# A nanobody on a Brevibacillus CbrC family protein

The binder covered a loop-rich surface of a CbrC family protein from Brevibacillus, where a tryptophan lay among hydrophobic and acidic side chains. It was a 124-residue nanobody, and both chains were numbered sequentially, without an antibody numbering scheme.

Target sequence: MNNLPIFKYQPNVYNIGVFKKVPVQNCSICNKETDYIYMGPFYSIDEVENVCPWCIYEGTATKQHNGVLQAAVEYKDKLLSMTYDDESNEYMYFMGYDEVEQFEDDKLVELLFRTPGYISWQEPQWLSHCDEFCAFIGYVNKSELSAMKIDLRDEELLTIKKNYGIDTLDQVSEDSGIYLFQCINCGQHRIHIDHT

Starting nanobody: QVQLQESGGGLVQAGGSLRLSCAASGRTYILNFMGWFRQAPGKEREFVAAVMWIGGNTYYADSVKGRFTISRDNAKNTVFLQMNSLKPEDTAVYYCAGQRGRYGLGGSSYYTYWGKGTQVTVSS

Predicted complex (target, then binder):
């Protein structure tokens, strides 16, 4: 059986299908056989397909294609935003108006270049808590969140009100998907929701 | 190398119902989103509904919310559109669409794979 990498910030990638089991084929990066391919976002000027879990984990895929795996990321109490720059023909990160050209924080490098992103309807956002990136847990609806007995703390409810203009999850449609995160230090859950 | 085939279109009176099916074949494992667009004569193709394959999240255009329901059968790689309370304004060719993109949006330019379409006609 294949030895698969484990992702600190995406522990459920195989169960939720961010890596999908497929007929055996060659990885487009390392040319070795794989029965898993990456289904998540890959931000590059190249069209990139058929990437195995190890080539995501080791950063060889993003290095080969000068690519990144995350869009927006909560970082140091601010938002690290990603945009495509037409003049340089590459994806770039900004903190406010300031371009971030060097990524010296090992955790940030791991998240941007070696951690699978999650599939979303709108542009994804990676959440943080306790000075650490959260782990992406998966896709839930309100019924599933309640069944898991997940109580969002007051600080998270306030953030949700600020970001989405809602006071409680009762205002979220029953059909709406919820992108569920968990703090790896304290276990608090956080959520991201598509704007409608 | 994904092929999409619609079925279930036809003529129906206003207030009636139809169920569309879209079967995917080929390299279906590369799809992140499947959905439906429609195009009336002389109009641009417009988004109707989509389902995100991971997690099962569904998305609808405002004009069809509450009347149309998208669903899927993962074992058969098939997506359905249940259309209730049909109006003459729903008359169009309905296209099944799929994308392997990095995220799903309601714009037709994000979808790579298209069926040939099935006609839905709602008489008044």
């Amino acid at each position: 059986m294949n030895n698969l990498p484990i992702f600190k910030y995406q522990p459920n990638v195989y169960n939720i299908g961010v890596f999908k089991k497929v007929p055996v084929q060659n990885c487009s990066i390392c040319n070795k056989e794989t029965d898993y391919i990456y289904m998540g976002p890959f931000y590059s000027i190249d069209e990139v397909e058929n990437v195995c879990p190890w080539c995501i984990y080791e950063g060889t895929a993003t290095k080969q294609h000068n690519g990144v795996l995350q869009a927006a990321v909560e970082y140091k109490d601010k938002l690290l935003s990603m945009t495509y720059d037409d003049e340089s023909n590459e994806y770039m990160y900004f903190m406010g108006y300031d371009e971030v050209e060097q990524f010296e924080d090992d955790k940030l490098v791991e998240l941007l270049f070696r951690t699978p992103g999650y599939i979303s309807w709108q542009e994804p956002q990676w959440l943080s808590h306790c000075d650490e990136f959260c782990a992406f847990i998966g896709y839930v609806n309100k019924s599933e969140l309640s069944a898991m007995k997940i109580d969002l703390r007051d600080e998270e409810l306030l953030t949700i009100k600020k970001n989405y203009g809602i006071d409680t999850l009762d205002q979220v449609s029953e059909d709406s998907g919820i992108y569920l995160f968990q703090c790896i230090n304290c276990g608090q859950h956080r959520i991201h929701i598509d704007h409608t | 190398q994904v092929q999409l085939q619609e079925s279930g279109g036809g003529l129906v009176q206003a207030g009636g119902s139809l169920r569309l099916s879209c079967a995917a074949s080929g390299r279906t494992y590369i799809l992140n989103f499947m959905g439906w667009f429609r195009q009336a004569p002389g109009k641009e193709r417009e988004f109707v509904a989509a389902v995100m394959w991971i997690g099962g999240n569904t998305y609808y255009a405002d004009s069809v919310k509450g009347r149309f329901t998208i669903s899927r059968d993962n074992a058969k790689n098939t997506v359905f559109l249940q259309m209730n309370s049909l109006k003459p304004e729903d008359t169009a060719v309905y296209y099944c669409a799929g994308q392997r993109g990095r995220y799903g949006l309601g714009g037709s330019s994000y979808y790579t794979y298209w069926g040939k379409g099935t006609q839905v006609t709602v008489s008044s």

All structures and verdicts on binding were computed, never measured. Each round changed the incumbent, the best design so far, and was compared with it. Changed residues always belonged to the binder.

## CDR1 and its neighbours

Round 1 combined Y29F and L31I in CDR1 with G106Q in CDR3. Y29 had lain against target V22, P23 and I37, with a backbone hydrogen bond to K20, while L31 grazed target K20 and G106 grazed W121. Computed binding fell sharply. No reliable pose emerged, and no single change could be blamed.

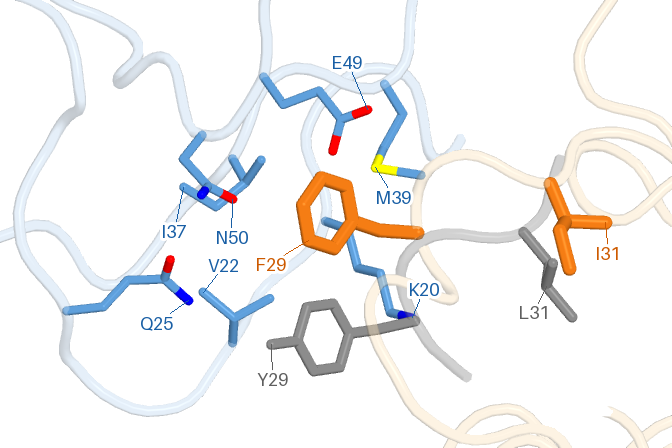
Y29F and L31I near target K20, V22 and I37, with old side chains gray, new ones orange and target residues blue. These views use one predicted model apiece and draw its polar contacts as dashes; the text goes by what most predictions agree on, which may be fewer bonds.

Round 2 made I30S and F33M in CDR1 and N57D in CDR2. I30 had brushed target M39, F33 had rested on I119 and W121, and N57 had met G177. The variant was much less likely to bind, by the model. Its placement was uncertain, with the lost aromatic ring one possible cause.

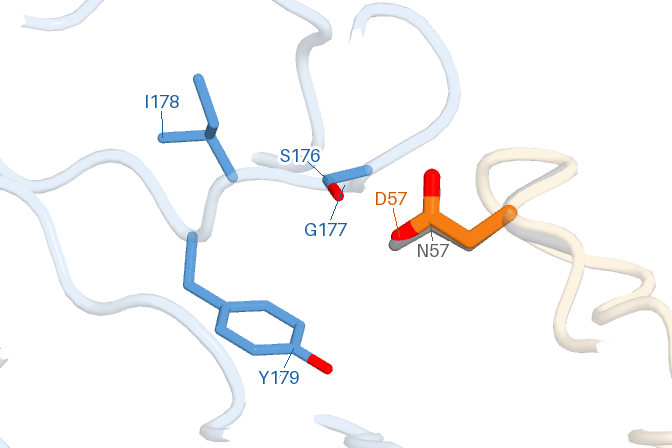
N57D, overlaid on the incumbent's pose, near target S176, G177, I178 and Y179.

Round 3 tried F33I alone, at the ring touching target I119 and W121. It underperformed badly in silico and gave no dependable pose. Isoleucine is also hydrophobic, so the site probably needed phenylalanine's broad, flat shape.

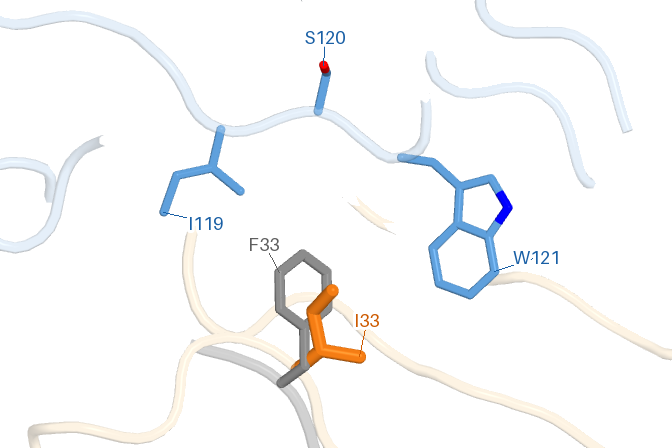
F33I beside target I119, S120 and W121.

Round 4 introduced Y29H, replacing the ring that covered target V22, P23 and I37. The modelled interaction got weaker. Histidine kept the backbone bond and lay against target K20 and V22, but lost P23 and I37, while binder Y103 gained target Y43. The smaller, more polar ring probably covered this hydrophobic patch less well.

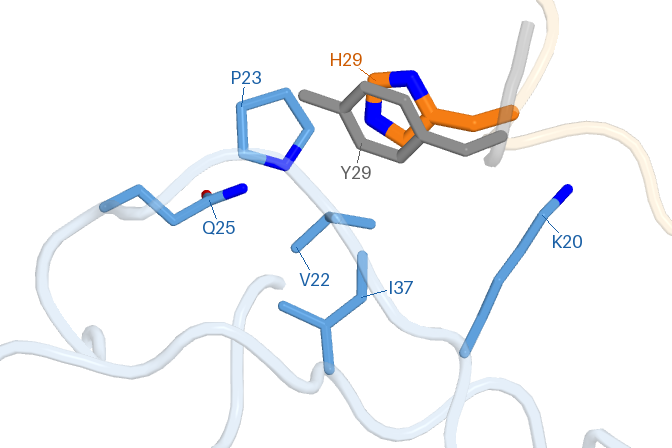
Y29H near target K20, V22, P23 and I37.

Round 5 put a larger ring on the same patch with Y29W. Computed binding was essentially unchanged, and the starting design remained the incumbent. Tryptophan touched target K20, V22, P23 and I37 but lacked the backbone bond, perhaps an even trade.

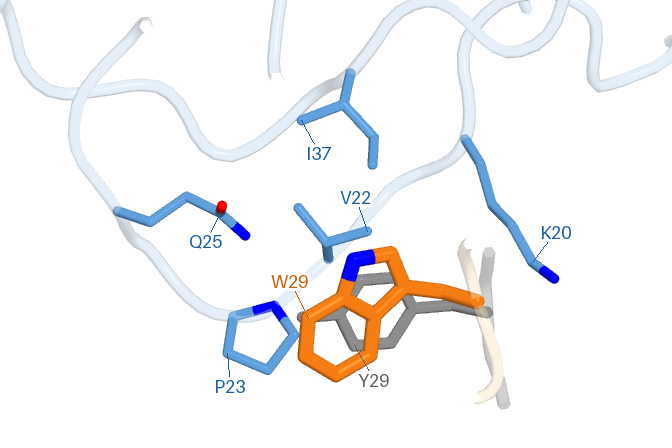
Y29W near target K20, V22, P23 and I37.

## Around target W121 and CDR3

Round 6 made A50Q in CDR2, where the alanine methyl had sat against target W121. This was a far poorer predicted binder. The model could not place it with confidence; the long, polar glutamine probably crowded the tryptophan.

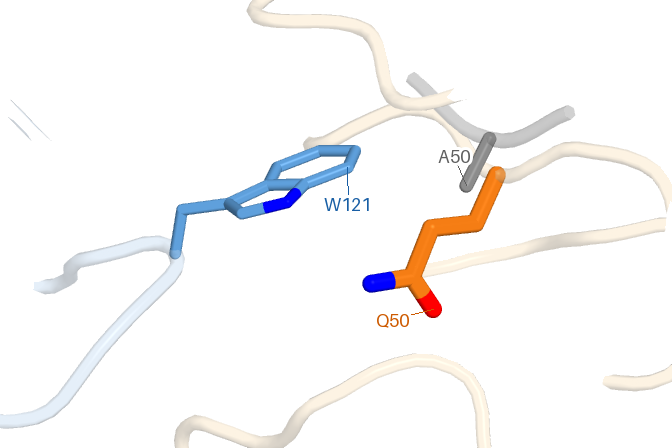
A50Q beside target W121.

Round 7 tested G104R in CDR3, at a glycine whose backbone had hydrogen-bonded to that of target S120. Computed binding went down. No trustworthy pose was found, but so close an approach between backbones may have left little room for arginine.

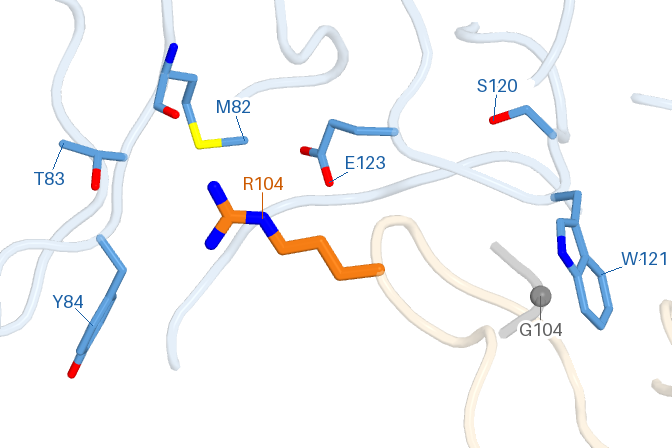
G104R, overlaid on the incumbent's pose, near target Y84, S120, W121 and E123.

Round 8 joined R27K in CDR1 with A50E and, in CDR3, R102V. R27 had skimmed target N50, binder A50 had touched target W121, and R102 had leaned on P41 and Y43. The modelled interaction became much weaker, with no settled pose. Crowding at position 50 would fit round 6, though the other changes may have contributed.

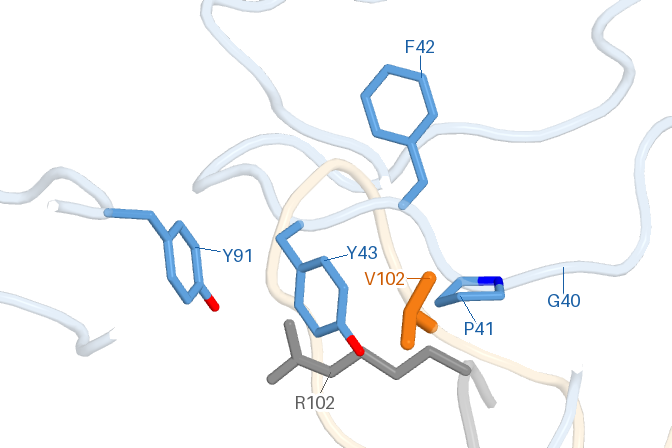
R102V, overlaid on the incumbent's pose, near target P41, F42 and Y43.

Round 9 removed the side chain lying on target P41 and Y43 with R102G. The variant outperformed in silico and became the incumbent. G102 formed a backbone hydrogen bond with the backbone of target S120, and binder L105 gained contact with target Q122. Shedding the arginine plausibly let CDR3 settle closer.

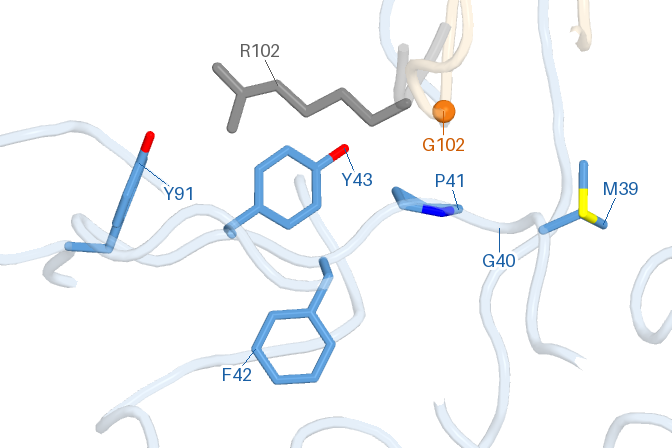
R102G near target G40, P41 and Y43.

## CDR2 and CDR3

Round 10 tried G55S in CDR2, at a glycine only lightly touching target Y139. Computed binding dropped steeply, and the pose became unreliable. That faint contact did not explain the loss; the turn may have needed backbone angles that favor glycine.

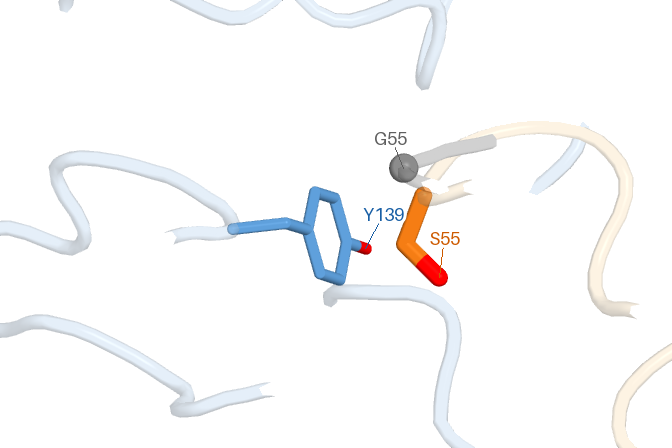
G55S, overlaid on the incumbent's pose, near target Y139.

Round 11 made G106S, at the fringe of target W121. The result was a poorer predicted binder. Serine still only grazed W121. Binder F33 gained target S120, but G102 lost its bond to S120 and Y103 lost S120 and Q122, suggesting that CDR3 had shifted.

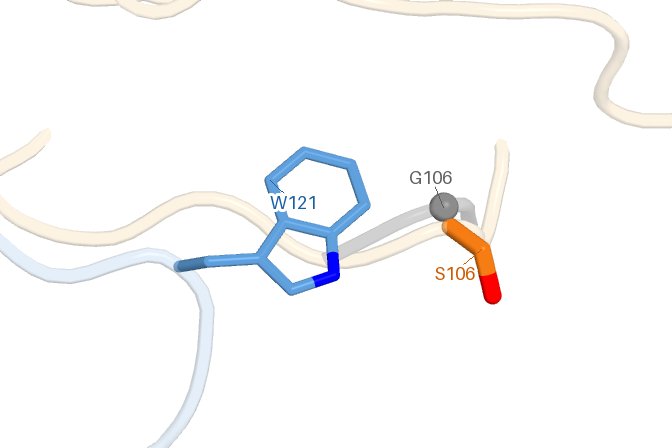
G106S beside target W121.

Round 12 combined I54P in CDR2 with L105G and G106S. I54 had contacted target I16, G17, I119 and Y139; L105 had touched Q122 and bonded to the W121 backbone; G106 had brushed W121. The variant was far more likely to bind, by the model, and all three changes were kept.

P54 retained target I119 and Y139, G105 kept the backbone bond, S106 still grazed W121, and binder F33 gained target S120. Proline may have stiffened CDR2 while glycine relaxed CDR3, but neither was tested alone. G106S, unfavorable by itself, was at least tolerated in this company.

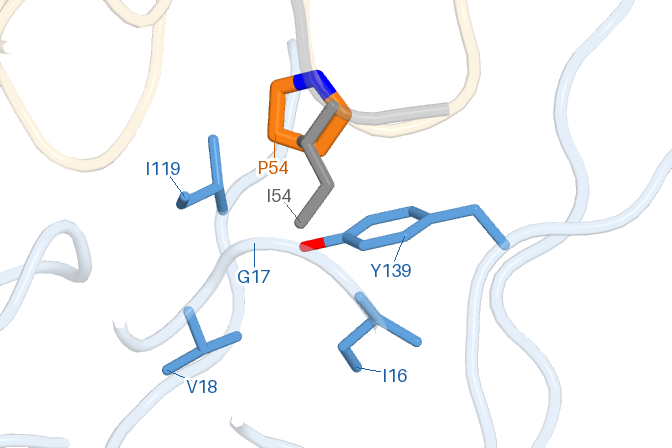
I54P near target I16, G17, I119 and Y139.

Round 13 made P54G and Y59R in CDR2 and Y111W in CDR3. P54 had rested on target I119 and Y139, Y59 had touched W121 and hydrogen-bonded to D194, and Y111 had skimmed W121. The set underperformed in silico.

G54 made only glancing contacts, R59 kept target W121 but lost the D194 bond, and W111 found no stable partner. Binder M52 and N57 gained target W121, but F47 lost it, while R27 lost target N50 and F33 lost S120. The cost may have been spread across this rearrangement.

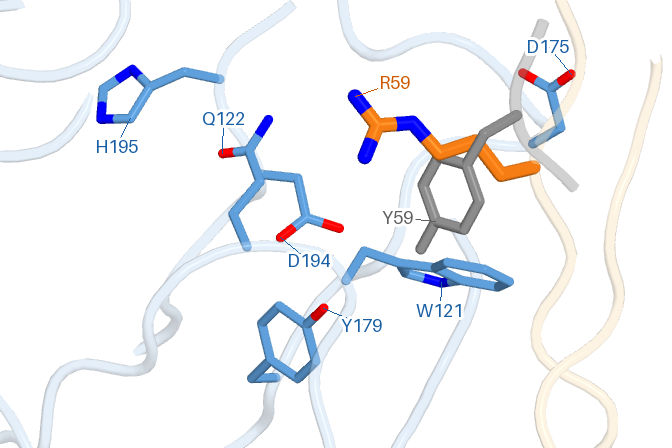
Y59R near target W121, D175 and D194.

Round 14 tested G105D, at the glycine bonded to the backbone of target W121. The modelled interaction weakened. Aspartate lost that bond and merely brushed W121, and binder Y103 lost target P124. Leucine had supported the bond, so charge or backbone preference seemed a likelier cause than size.

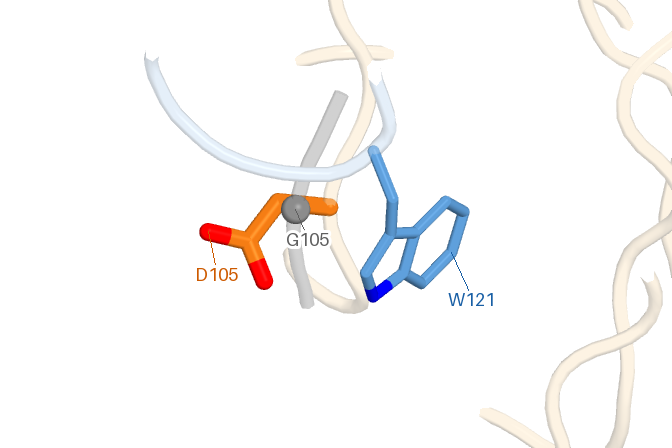
G105D beside target W121.

## The edges of the interface

Round 15 made Y103I in CDR3, where tyrosine had spanned target Y43, S120, Q122, E123 and P124. Computed binding went up, and the change was carried forward. Isoleucine nestled against target P41, Q122 and P124. Its footprint was smaller, but a compact hydrophobic group probably fitted better between the prolines.

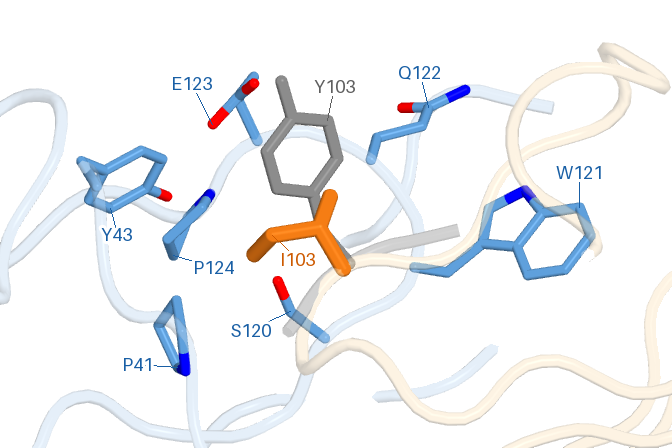
Y103I near target P41, Y43, Q122 and P124.

Round 16 combined R27Y, Y29S and G102T. R27 had formed a salt bridge with target E49 and a hydrogen bond to N50; Y29 had covered K20, V22, P23 and I37; G102 had bonded to the S120 backbone. The variant was a much poorer predicted binder.

Y27 kept only the N50 bond and S29 only its backbone bond to target K20. T102 held its bond and added target G40, P41 and I119. Binder N32 lost packing on target M39, F33 lost S120, and R100 lost its salt bridge to E47. Losing the ring at 29 would fit round 4, but the causes could not be separated.

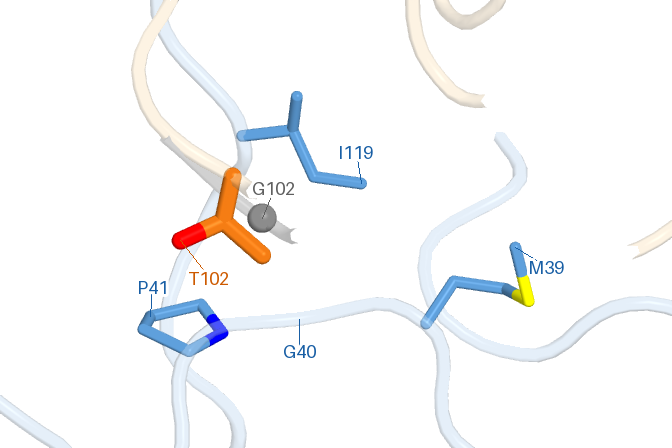
G102T near target M39, G40, P41 and I119.

Round 17 made N57H, with Y110L and T112N in CDR3. N57 had only skirted target V140, G177 and I178, and the other two had no persistent target contact. The modelled interaction got stronger, and this became the incumbent.

H57 lay against target Y139, G177 and I178 and hydrogen-bonded to the V140 backbone, while L110 and N112 still found no lasting partner. Binder R27 lost its salt bridge to target E49, and R100 its packing there. Histidine was the likeliest contributor, though it was never tested alone.

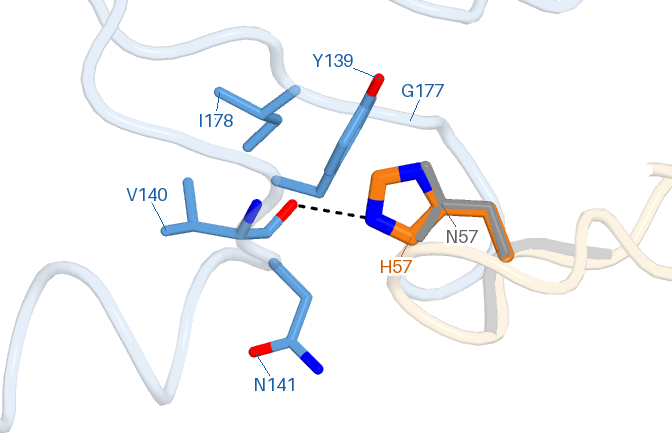
N57H near target Y139, V140, G177 and I178.

## What this target wants

The best design overall came from round 17 and carried I54P, N57H, R102G, Y103I, L105G, G106S, Y110L and T112N. It was a far better predicted binder than the start, with a confidently modelled interface.

Final nanobody: QVQLQESGGGLVQAGGSLRLSCAASGRTYILNFMGWFRQAPGKEREFVAAVMWPGGHTYYADSVKGRFTISRDNAKNTVFLQMNSLKPEDTAVYYCAGQRGGIGGSGSSLYNYWGKGTQVTVSS

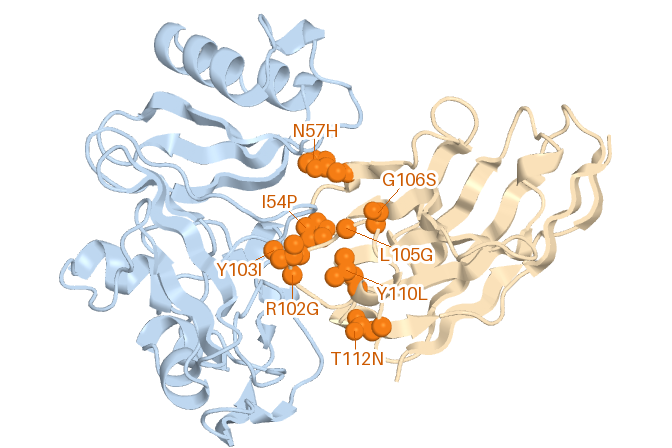
The final complex, with the target pale blue, the binder pale orange and side chains that differ from the start as orange spheres.

The predictions favored enclosing target W121 with aromatic residues at binder positions 33, 47 and 59 and a small alanine at 50. In CDR3 they favored glycines at 102, 104 and 105, bonding to the backbone of target S120 and W121, with a compact hydrophobic residue at 103.

Around that core, they favored a large aromatic ring at 29 for target V22, P23 and I37. The best model also placed M52 and P54 on target I119 and Y139, bonded H57 to target V140 and Y59 to D194, and paired R100 with target E47 and E49, although these roles were not isolated.

The predictions disfavored long polar side chains at 50, isoleucine at 33, a smaller polar residue at 29, serine at 55, and charged replacements for the glycines at 104 and 105.